User: The target is a DUF5615 domain-containing protein: MKFVADENLDRQVVERLRGDGHVVWYVAEMAPGVSDQDVLNLANHEQAVLVTADKDFGELVFRQHLLSPGVILLRLTELLPTVKAEVLARAITGHMKEMAGNFVVVSHRAIRIRQSRT

The starting nanobody is: EVQLVESGGGVVQPGGSLRLSCAASGFTFSSYSMYWYRQAAGIERELIASIFSSGGTMYVDSVKGRFTISRDNSENTMYLQMNSLRAEDTGLYYCAASGLTSGGGLQDYWGQGTLVTVSS

Predicted structure:
Amino acid sequence: MKFVADENLDRQVVERLRGDGHVVWYVAEMAPGVSDQDVLNLANHEQAVLVTADKDFGELVFRQHLLSPGVILLRLTELLPTVKAEVLARAITGHMKEMAGNFVVVSHRAIRIRQSRT
Amino acid sequence: EVQLVESGGGVVQPGGSLRLSCAASGFTFSSYSMYWYRQAAGIERELIASIFSSGGTMYVDSVKGRFTISRDNSENTMYLQMNSLRAEDTGLYYCAASGLTSGGGLQDYWGQGTLVTVSS
Repeated sequence: MKFVADENLDRQVVERLRGDGHVVWYVAEMAPGVSDQDVLNLANHEQAVLVTADKDFGELVFRQHLLSPGVILLRLTELLPTVKAEVLARAITGHMKEMAGNFVVVSHRAIRIRQSRT
Repeated sequence: EVQLVESGGGVVQPGGSLRLSCAASGFTFSSYSMYWYRQAAGIERELIASIFSSGGTMYVDSVKGRFTISRDNSENTMYLQMNSLRAEDTGLYYCAASGLTSGGGLQDYWGQGTLVTVSS
């Protein structure tokens, strides 16, 4: 799959996704001053799913239909970065077909999927 | 009518340089992000560099340090300076543009491509 990872995601999460064969555009590796609009534009153009830990940003993007590939919201703040990477990697393996175009919340004990209305 | 026209492709020896241009018309160039893609024979087209409407840039690892993307908003033109070219850089190079509408939809435009051949 293709992903755009928000600048505040742990590098270990990004490295795990790349190690599993996914294409990841990591905002922290982009030039300073790249805007949220730039990131969303890239994600739509590349059909990449946004991965973020920012609930308000993720909700806004999804509710306003700013990103057709969908959003993954990580609710894993208290976990070690390597544990976050493992949890996300397993969620993707188990639910890849359900992630495109949806709002997916990944927490330590659950995966919740909200579908966009047609 | 929107047009993206690539130019500057050609044949060059390994270690050589080329500068590609992408001339744009029919849209507000300064508000769009611009991209260079490369397609080698038998391979899917791949994004290699981006220059966002903000002026920020992004490169894939295989071209970092060798290629420089730039834009001139007054000339509605994007460039790709390619230095230290390798045989693996041979392919068809496309420019692309994208921008989000006020409704969140994507406007996405592509050029026809310019051929770069790196051979001794």

Every structure and binding outcome here is a prediction from a modeled interface, not a measurement.

With each chain numbered sequentially, what does the binder swap D108E do?

Expert: Asp108, in CDR3, hydrogen-bonds to the target's His45. With glutamate, predicted affinity is higher, and this candidate becomes the template for further swaps. Glu108 keeps the bond and also rests against His45, probably thanks to its extra methylene.

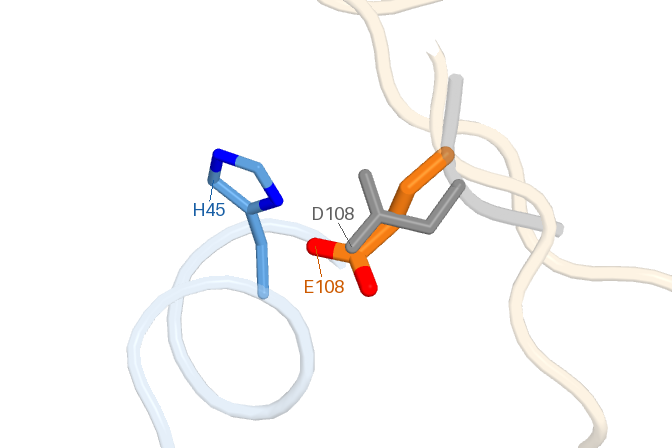
D108E beside target His45, with the old side chain gray, the new one orange and the target blue. Dashes in these pictures mark polar contacts in a single prediction; the discussion ignores those that don't recur across predictions.

User: What about G99Y/L106F?

Expert: In CDR3, Gly99 grazes target Asn41, while Leu106 lies against target Asn44 and His45. Predicted affinity is higher, so both swaps join the template. Tyr99 hydrogen-bonds to Asn41 through its backbone, and Phe106 covers the same residues as the leucine. Binder Leu100 gains a backbone bond to target Gln37, and binder Tyr35 and Tyr37 gain packing, though binder Phe52 leaves target Met30. The loop may sit better along the target's helix, but neither swap can be credited alone.

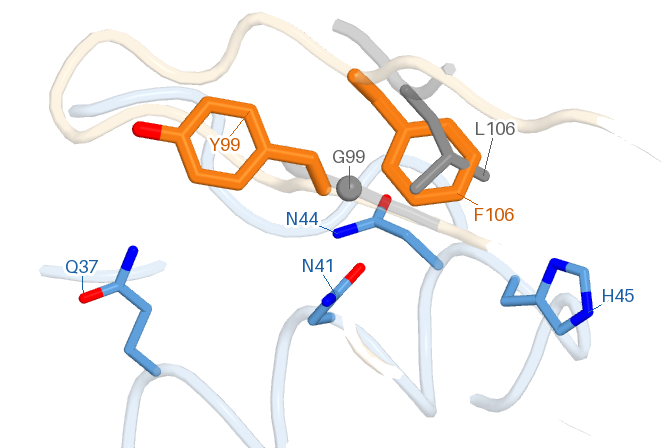
G99Y/L106F with target Gln37, Asn41, Asn44 and His45.

User: How does G56M/L100N fare?

Expert: Gly56 in CDR2 skims target Ala31 and Val34. Leu100 nestles against target Leu40 and Asn41, with its backbone bonded to Gln37. This candidate has lower predicted affinity and is set aside. Met56 reaches target Ala31, Gly33 and Val34, and Asn100 bonds to target Asn44, but the Leu40 and Gln37 contacts disappear, as does binder Thr57's backbone bond to Ala31. Losing leucine's hydrophobic contact may outweigh the additions.

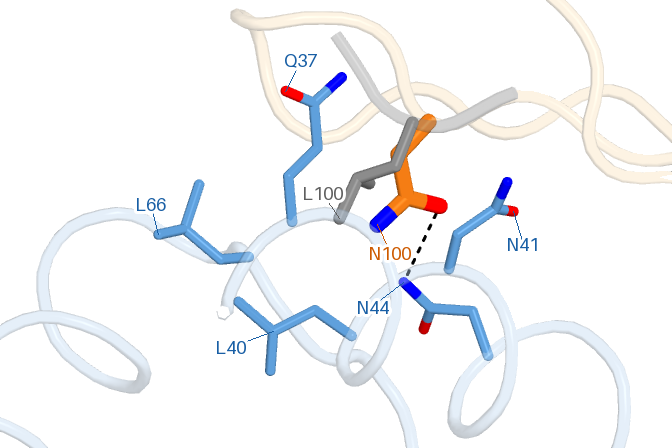
L100N with target Gln37, Leu40, Asn41 and Asn44.

User: And T57I/G105R?

Expert: Thr57 in CDR2 pairs backbone to backbone with target Ala31, while Gly105 in CDR3 has no lasting partner. Predicted affinity is about the same, and the template stays. Ile57 only brushes Ala31, and Arg105 finds nothing to hold, which suggests that the backbone bond is dispensable.

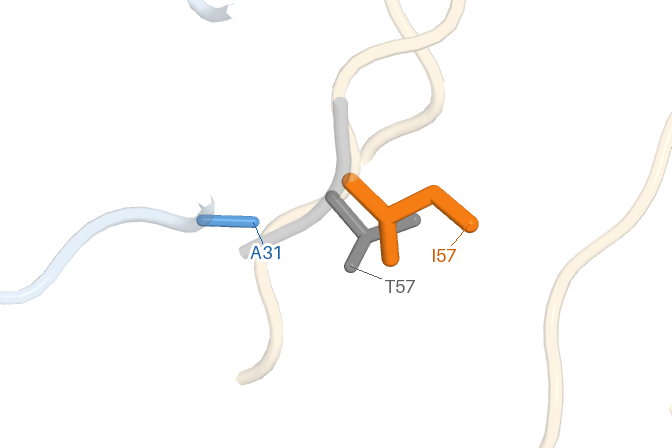
T57I beside target Ala31.

User: What happens with Y35N/S98H/L100Q?

Expert: Tyr35 in CDR1 leans on target Leu42 and His45. Ser98 in CDR3 bonds to target Asn41 through both backbone and side chain and touches His45, while Leu100 meets target Gln37, Leu40 and Asn41. Predicted affinity is far lower, so nothing is kept. The binder cannot be placed reliably, leaving its new contacts unknown. Histidine may crowd the serine's site while the other swaps strip away hydrophobic surface.

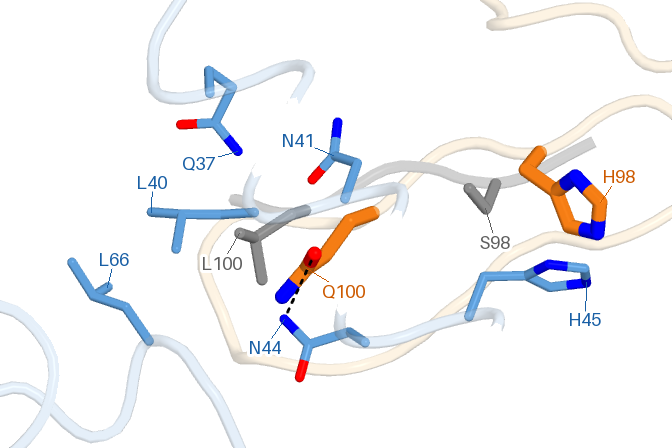
S98H/L100Q with target Gln37, Leu40, Asn41 and His45.

User: What does S50L do?

Expert: Ser50 in CDR2 just reaches target Leu42. The swap leaves predicted affinity essentially unchanged and is not adopted. Leu50 settles against Leu42, but binder Tyr35 loses its contact there. Likewise, binder Thr101 gains a backbone bond to target Gln37 while binder Thr57 loses its bond to target Ala31. The gains and losses plausibly cancel.

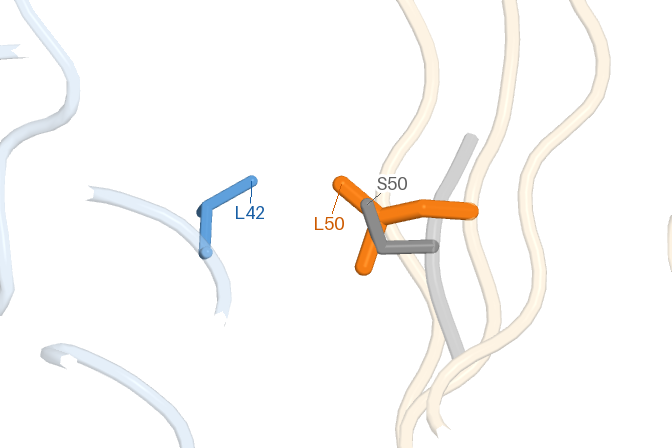
S50L beside target Leu42.

User: How about S53A/F106L?

Expert: Ser53 in CDR2 lightly touches target Asp38, and Phe106 lies over target Asn44 and His45. Predicted affinity holds level, so the template is unchanged. Ala53 remains marginal, and Leu106 keeps Asn44 but lets go of His45. Binder Phe52 regains target Met30, while binder Tyr35 slips off target Leu42. The ring at 106 seems not to be essential, although the accompanying swap could mask a cost.

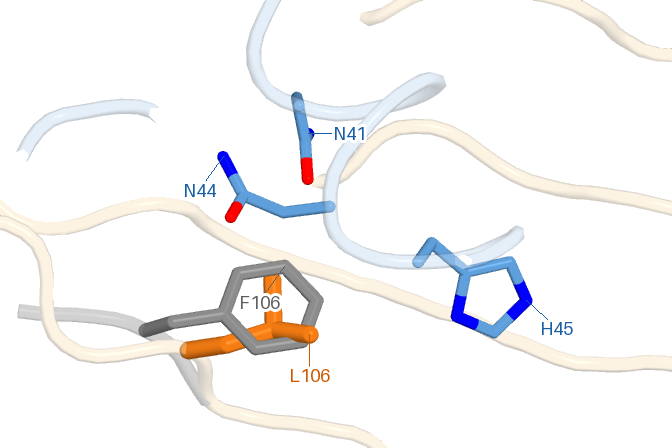
F106L with target Asn41, Asn44 and His45.

User: What comes of S98G on its own?

Expert: Ser98 hydrogen-bonds to target Asn41 and sits against target His45. Without its side chain, predicted affinity is lower, and the template keeps serine. Gly98 retains only the backbone bond. Binder Tyr35 and Phe106 pick up contacts with Asn41, but binder Leu100 loses its hold on target Gln37 and Asn41, and binder Glu108 stops packing against His45. The small hydroxyl side chain probably both grips the helix and helps organize CDR3.

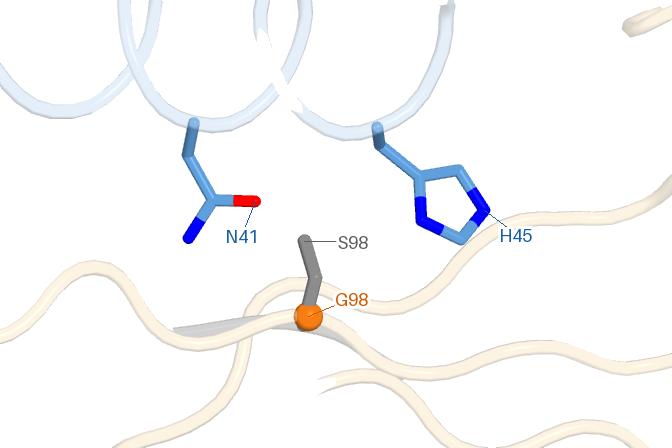
S98G with target Asn41 and His45.

User: And Q107S?

Expert: Gln107 in CDR3 makes no sustained contact with the target. There is no real change in predicted affinity, and glutamine stays. Ser107 is equally uninvolved, which likely explains the result.

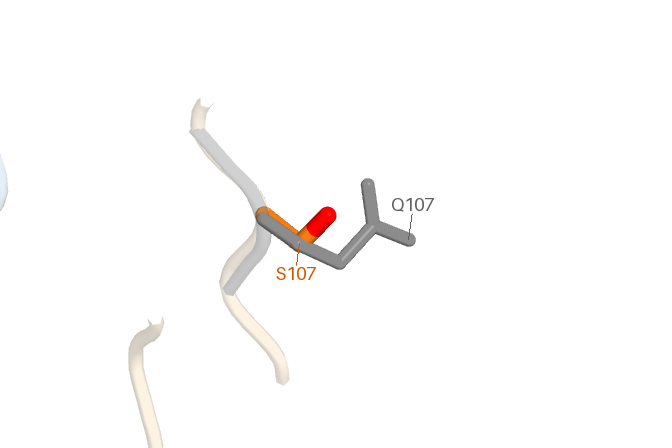
Q107S, with no target residue near enough to draw.

User: What is the result of S33N/G56V/S98E?

Expert: Ser33 in CDR1 and Ser98 both hydrogen-bond to target Asn41, with Ser98 also touching target His45. Gly56 skirts target Ala31 and Val34. This candidate comes out far lower in predicted affinity and is dropped. No dependable arrangement of the complex emerges. Enlarging both serines may leave too little room around Asn41, though valine's part cannot be separated out.

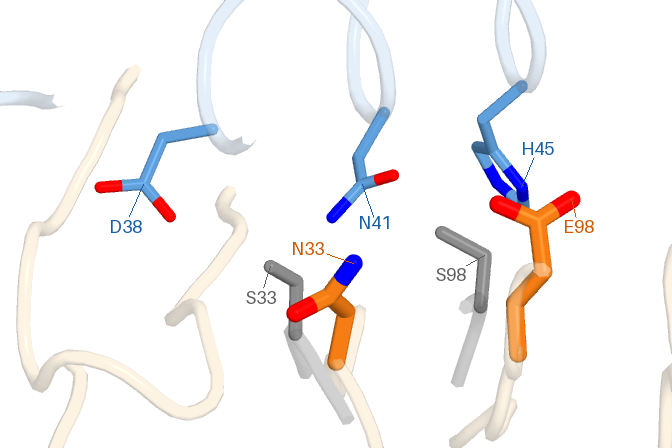
S33N/S98E with target Asp38, Asn41 and His45.

User: How does G56I/S98I/L100N compare?

Expert: Gly56 borders target Ala31 and Val34, Ser98 engages target Asn41 and His45, and Leu100 spans target Gln37, Leu40 and Asn41. Predicted affinity is much lower, so the template stands. The modeled complex is too uncertain to supply contacts. Isoleucine at 98 brings branched bulk without a hydroxyl, and asparagine at 100 is a poor partner for Leu40, so either could contribute.

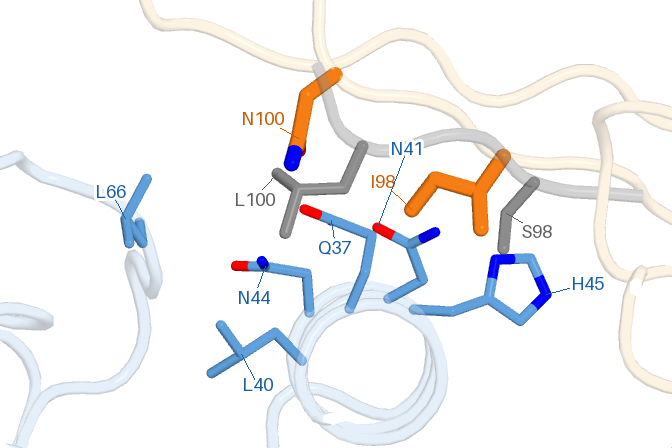
S98I/L100N with target Gln37, Leu40, Asn41 and His45.

User: What about S50L/M58I/T101D?

Expert: Ser50 grazes target Leu42, Met58 in CDR2 rests on target Trp25 and Met30, and Thr101 in CDR3 brushes target Leu66. Together the swaps give higher predicted affinity, and all enter the template. Leu50 presses against Leu42, Ile58 keeps methionine's partners, and Asp101 makes a backbone bond to target Gln37. Binder Tyr35 loses Leu42, and binder Thr57 loses its bond to target Ala31.

S50L alone produces much the same contacts without a gain, so contacts do not explain the difference. The less flexible isoleucine, the aspartate or the combination may be responsible.

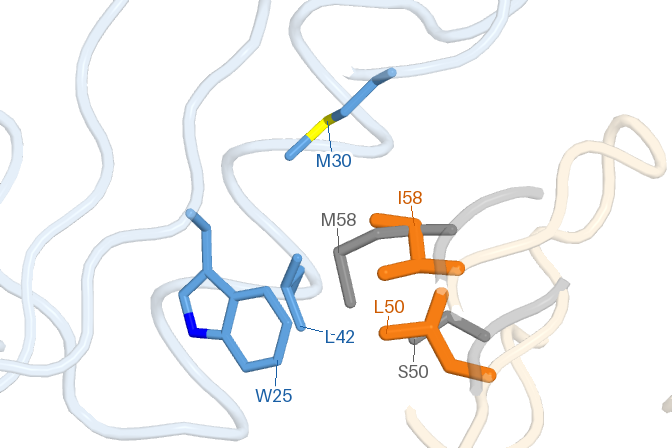
S50L/M58I with target Trp25, Met30 and Leu42.

User: What does I58L/G104E do?

Expert: Ile58 lies against target Trp25 and Met30, while Gly104 in CDR3 just meets target His65 and Leu66. Predicted affinity is lower, and neither swap is retained. Leu58 has the same partners, Glu104 has no stable ones, and binder Asp101 loses its backbone bond to target Gln37. Replacing glycine may reshape the loop, or leucine's branching may fit less well.

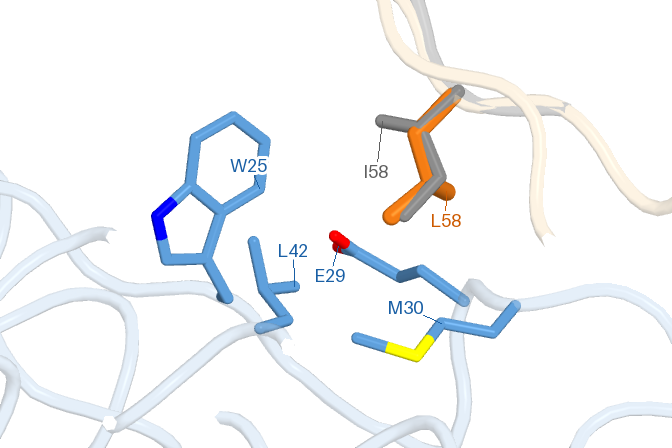
I58L with target Trp25, Glu29, Met30 and Leu42.

User: And S98L/F106N?

Expert: Ser98 bonds to target Asn41 and touches target His45, while Phe106 covers target Asn44 and His45. The pair sends predicted affinity far lower and is discarded. There is no trustworthy placement to inspect. Leucine cannot supply serine's side-chain bond and may be too large, while asparagine offers less packing surface than phenylalanine.

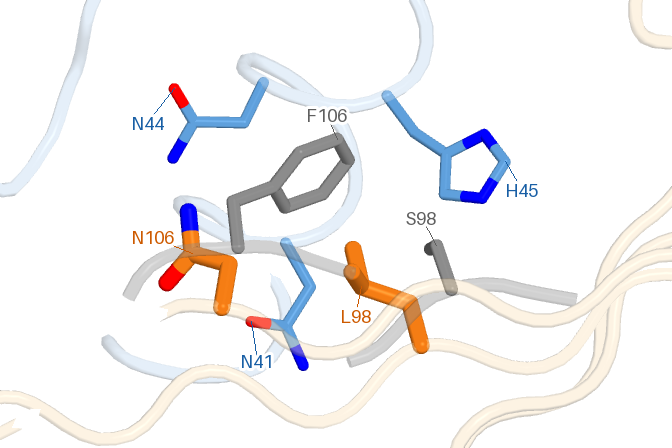
S98L/F106N with target Asn41, Asn44 and His45.

User: How does S98T/Y99G/S102D turn out?

Expert: Ser98 and the backbone of Tyr99 both bond to target Asn41, with Ser98 also against target His45. Ser102, further along CDR3, skims target Gln37 and Leu66. Predicted affinity is far lower, leaving the template as it is. The binder's position is unresolved. Threonine keeps a hydroxyl, but its methyl may not fit, and the added flexibility at 99 or charge at 102 could also be responsible.

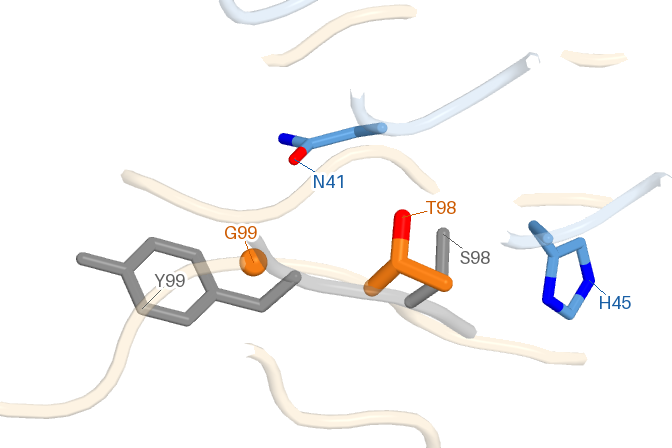
S98T/Y99G with target Asn41 and His45.

User: What happens with A96L/L100A?

Expert: Ala96, at the base of CDR3, lightly touches target His45. Leu100 lies against target Leu40 and Asn41 and makes backbone bonds to target Gln37 and Asn41. This candidate's predicted affinity is much lower, and it is not carried forward. No convincing complex forms in the prediction. Leucine at 96 may crowd the area around His45, while alanine at 100 is probably too short to cover Leu40.

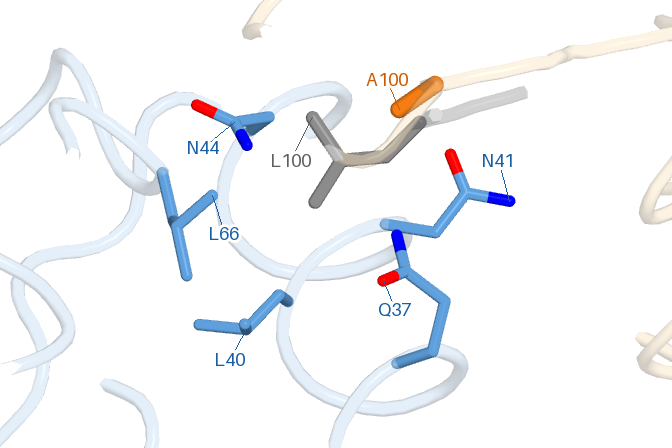
L100A with target Gln37, Leu40, Asn41 and Asn44.

User: Which design is best overall?

Expert: The template carrying S50L/M58I/G99Y/T101D/L106F/D108E has far higher predicted affinity than the starting nanobody, and its interface is modeled with confidence. Its sequence is: EVQLVESGGGVVQPGGSLRLSCAASGFTFSSYSMYWYRQAAGIERELIALIFSSGGTIYVDSVKGRFTISRDNSENTMYLQMNSLRAEDTGLYYCAASYLDSGGGFQEYWGQGTLVTVSS

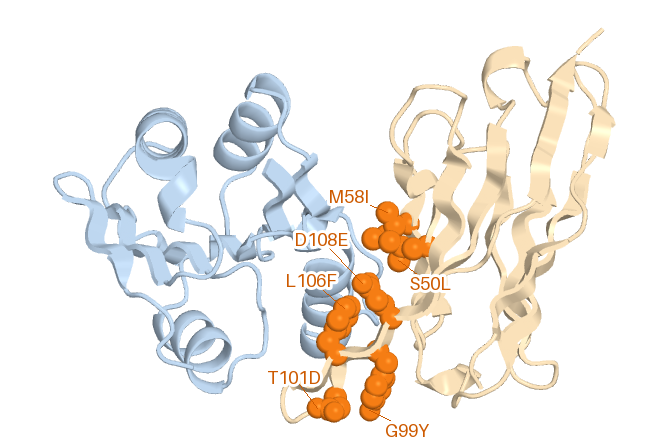
The whole final complex, with the target pale blue, the binder pale orange and side chains that differ from the start as orange spheres.

User: What does this target want from a binder?

Expert: The predictions favor a close fit along the target's helix from Gln37 to Glu46, centered on Asn41 and His45. Asn41 takes hydrogen bonds from the binder's small Ser33 and Ser98 side chains and from the CDR3 backbone. His45 is surrounded by binder Tyr35, Tyr37, Phe106 and Trp110, along with Glu108, which is favored over the shorter aspartate. Binder Tyr37 and Ser54 also bond to target Glu46 and Asp38, respectively.

Around that polar center, the predictions favor hydrophobic binder side chains: Leu100 on target Leu40, Leu50 and Phe52 on target Leu42, and Leu47 and Ile58 on target Trp25. Binder positions 57, 105 and 107 appear tolerant of the swaps tried.

The predictions most consistently disfavor replacing binder Ser98 or Leu100. Glycine at 98 lowers predicted affinity by itself. Every candidate with a larger residue at 98, or a polar or shorter one at 100, also fares worse, although each carries other swaps. The favored choice is to keep serine at 98 and leucine's hydrophobic reach at 100.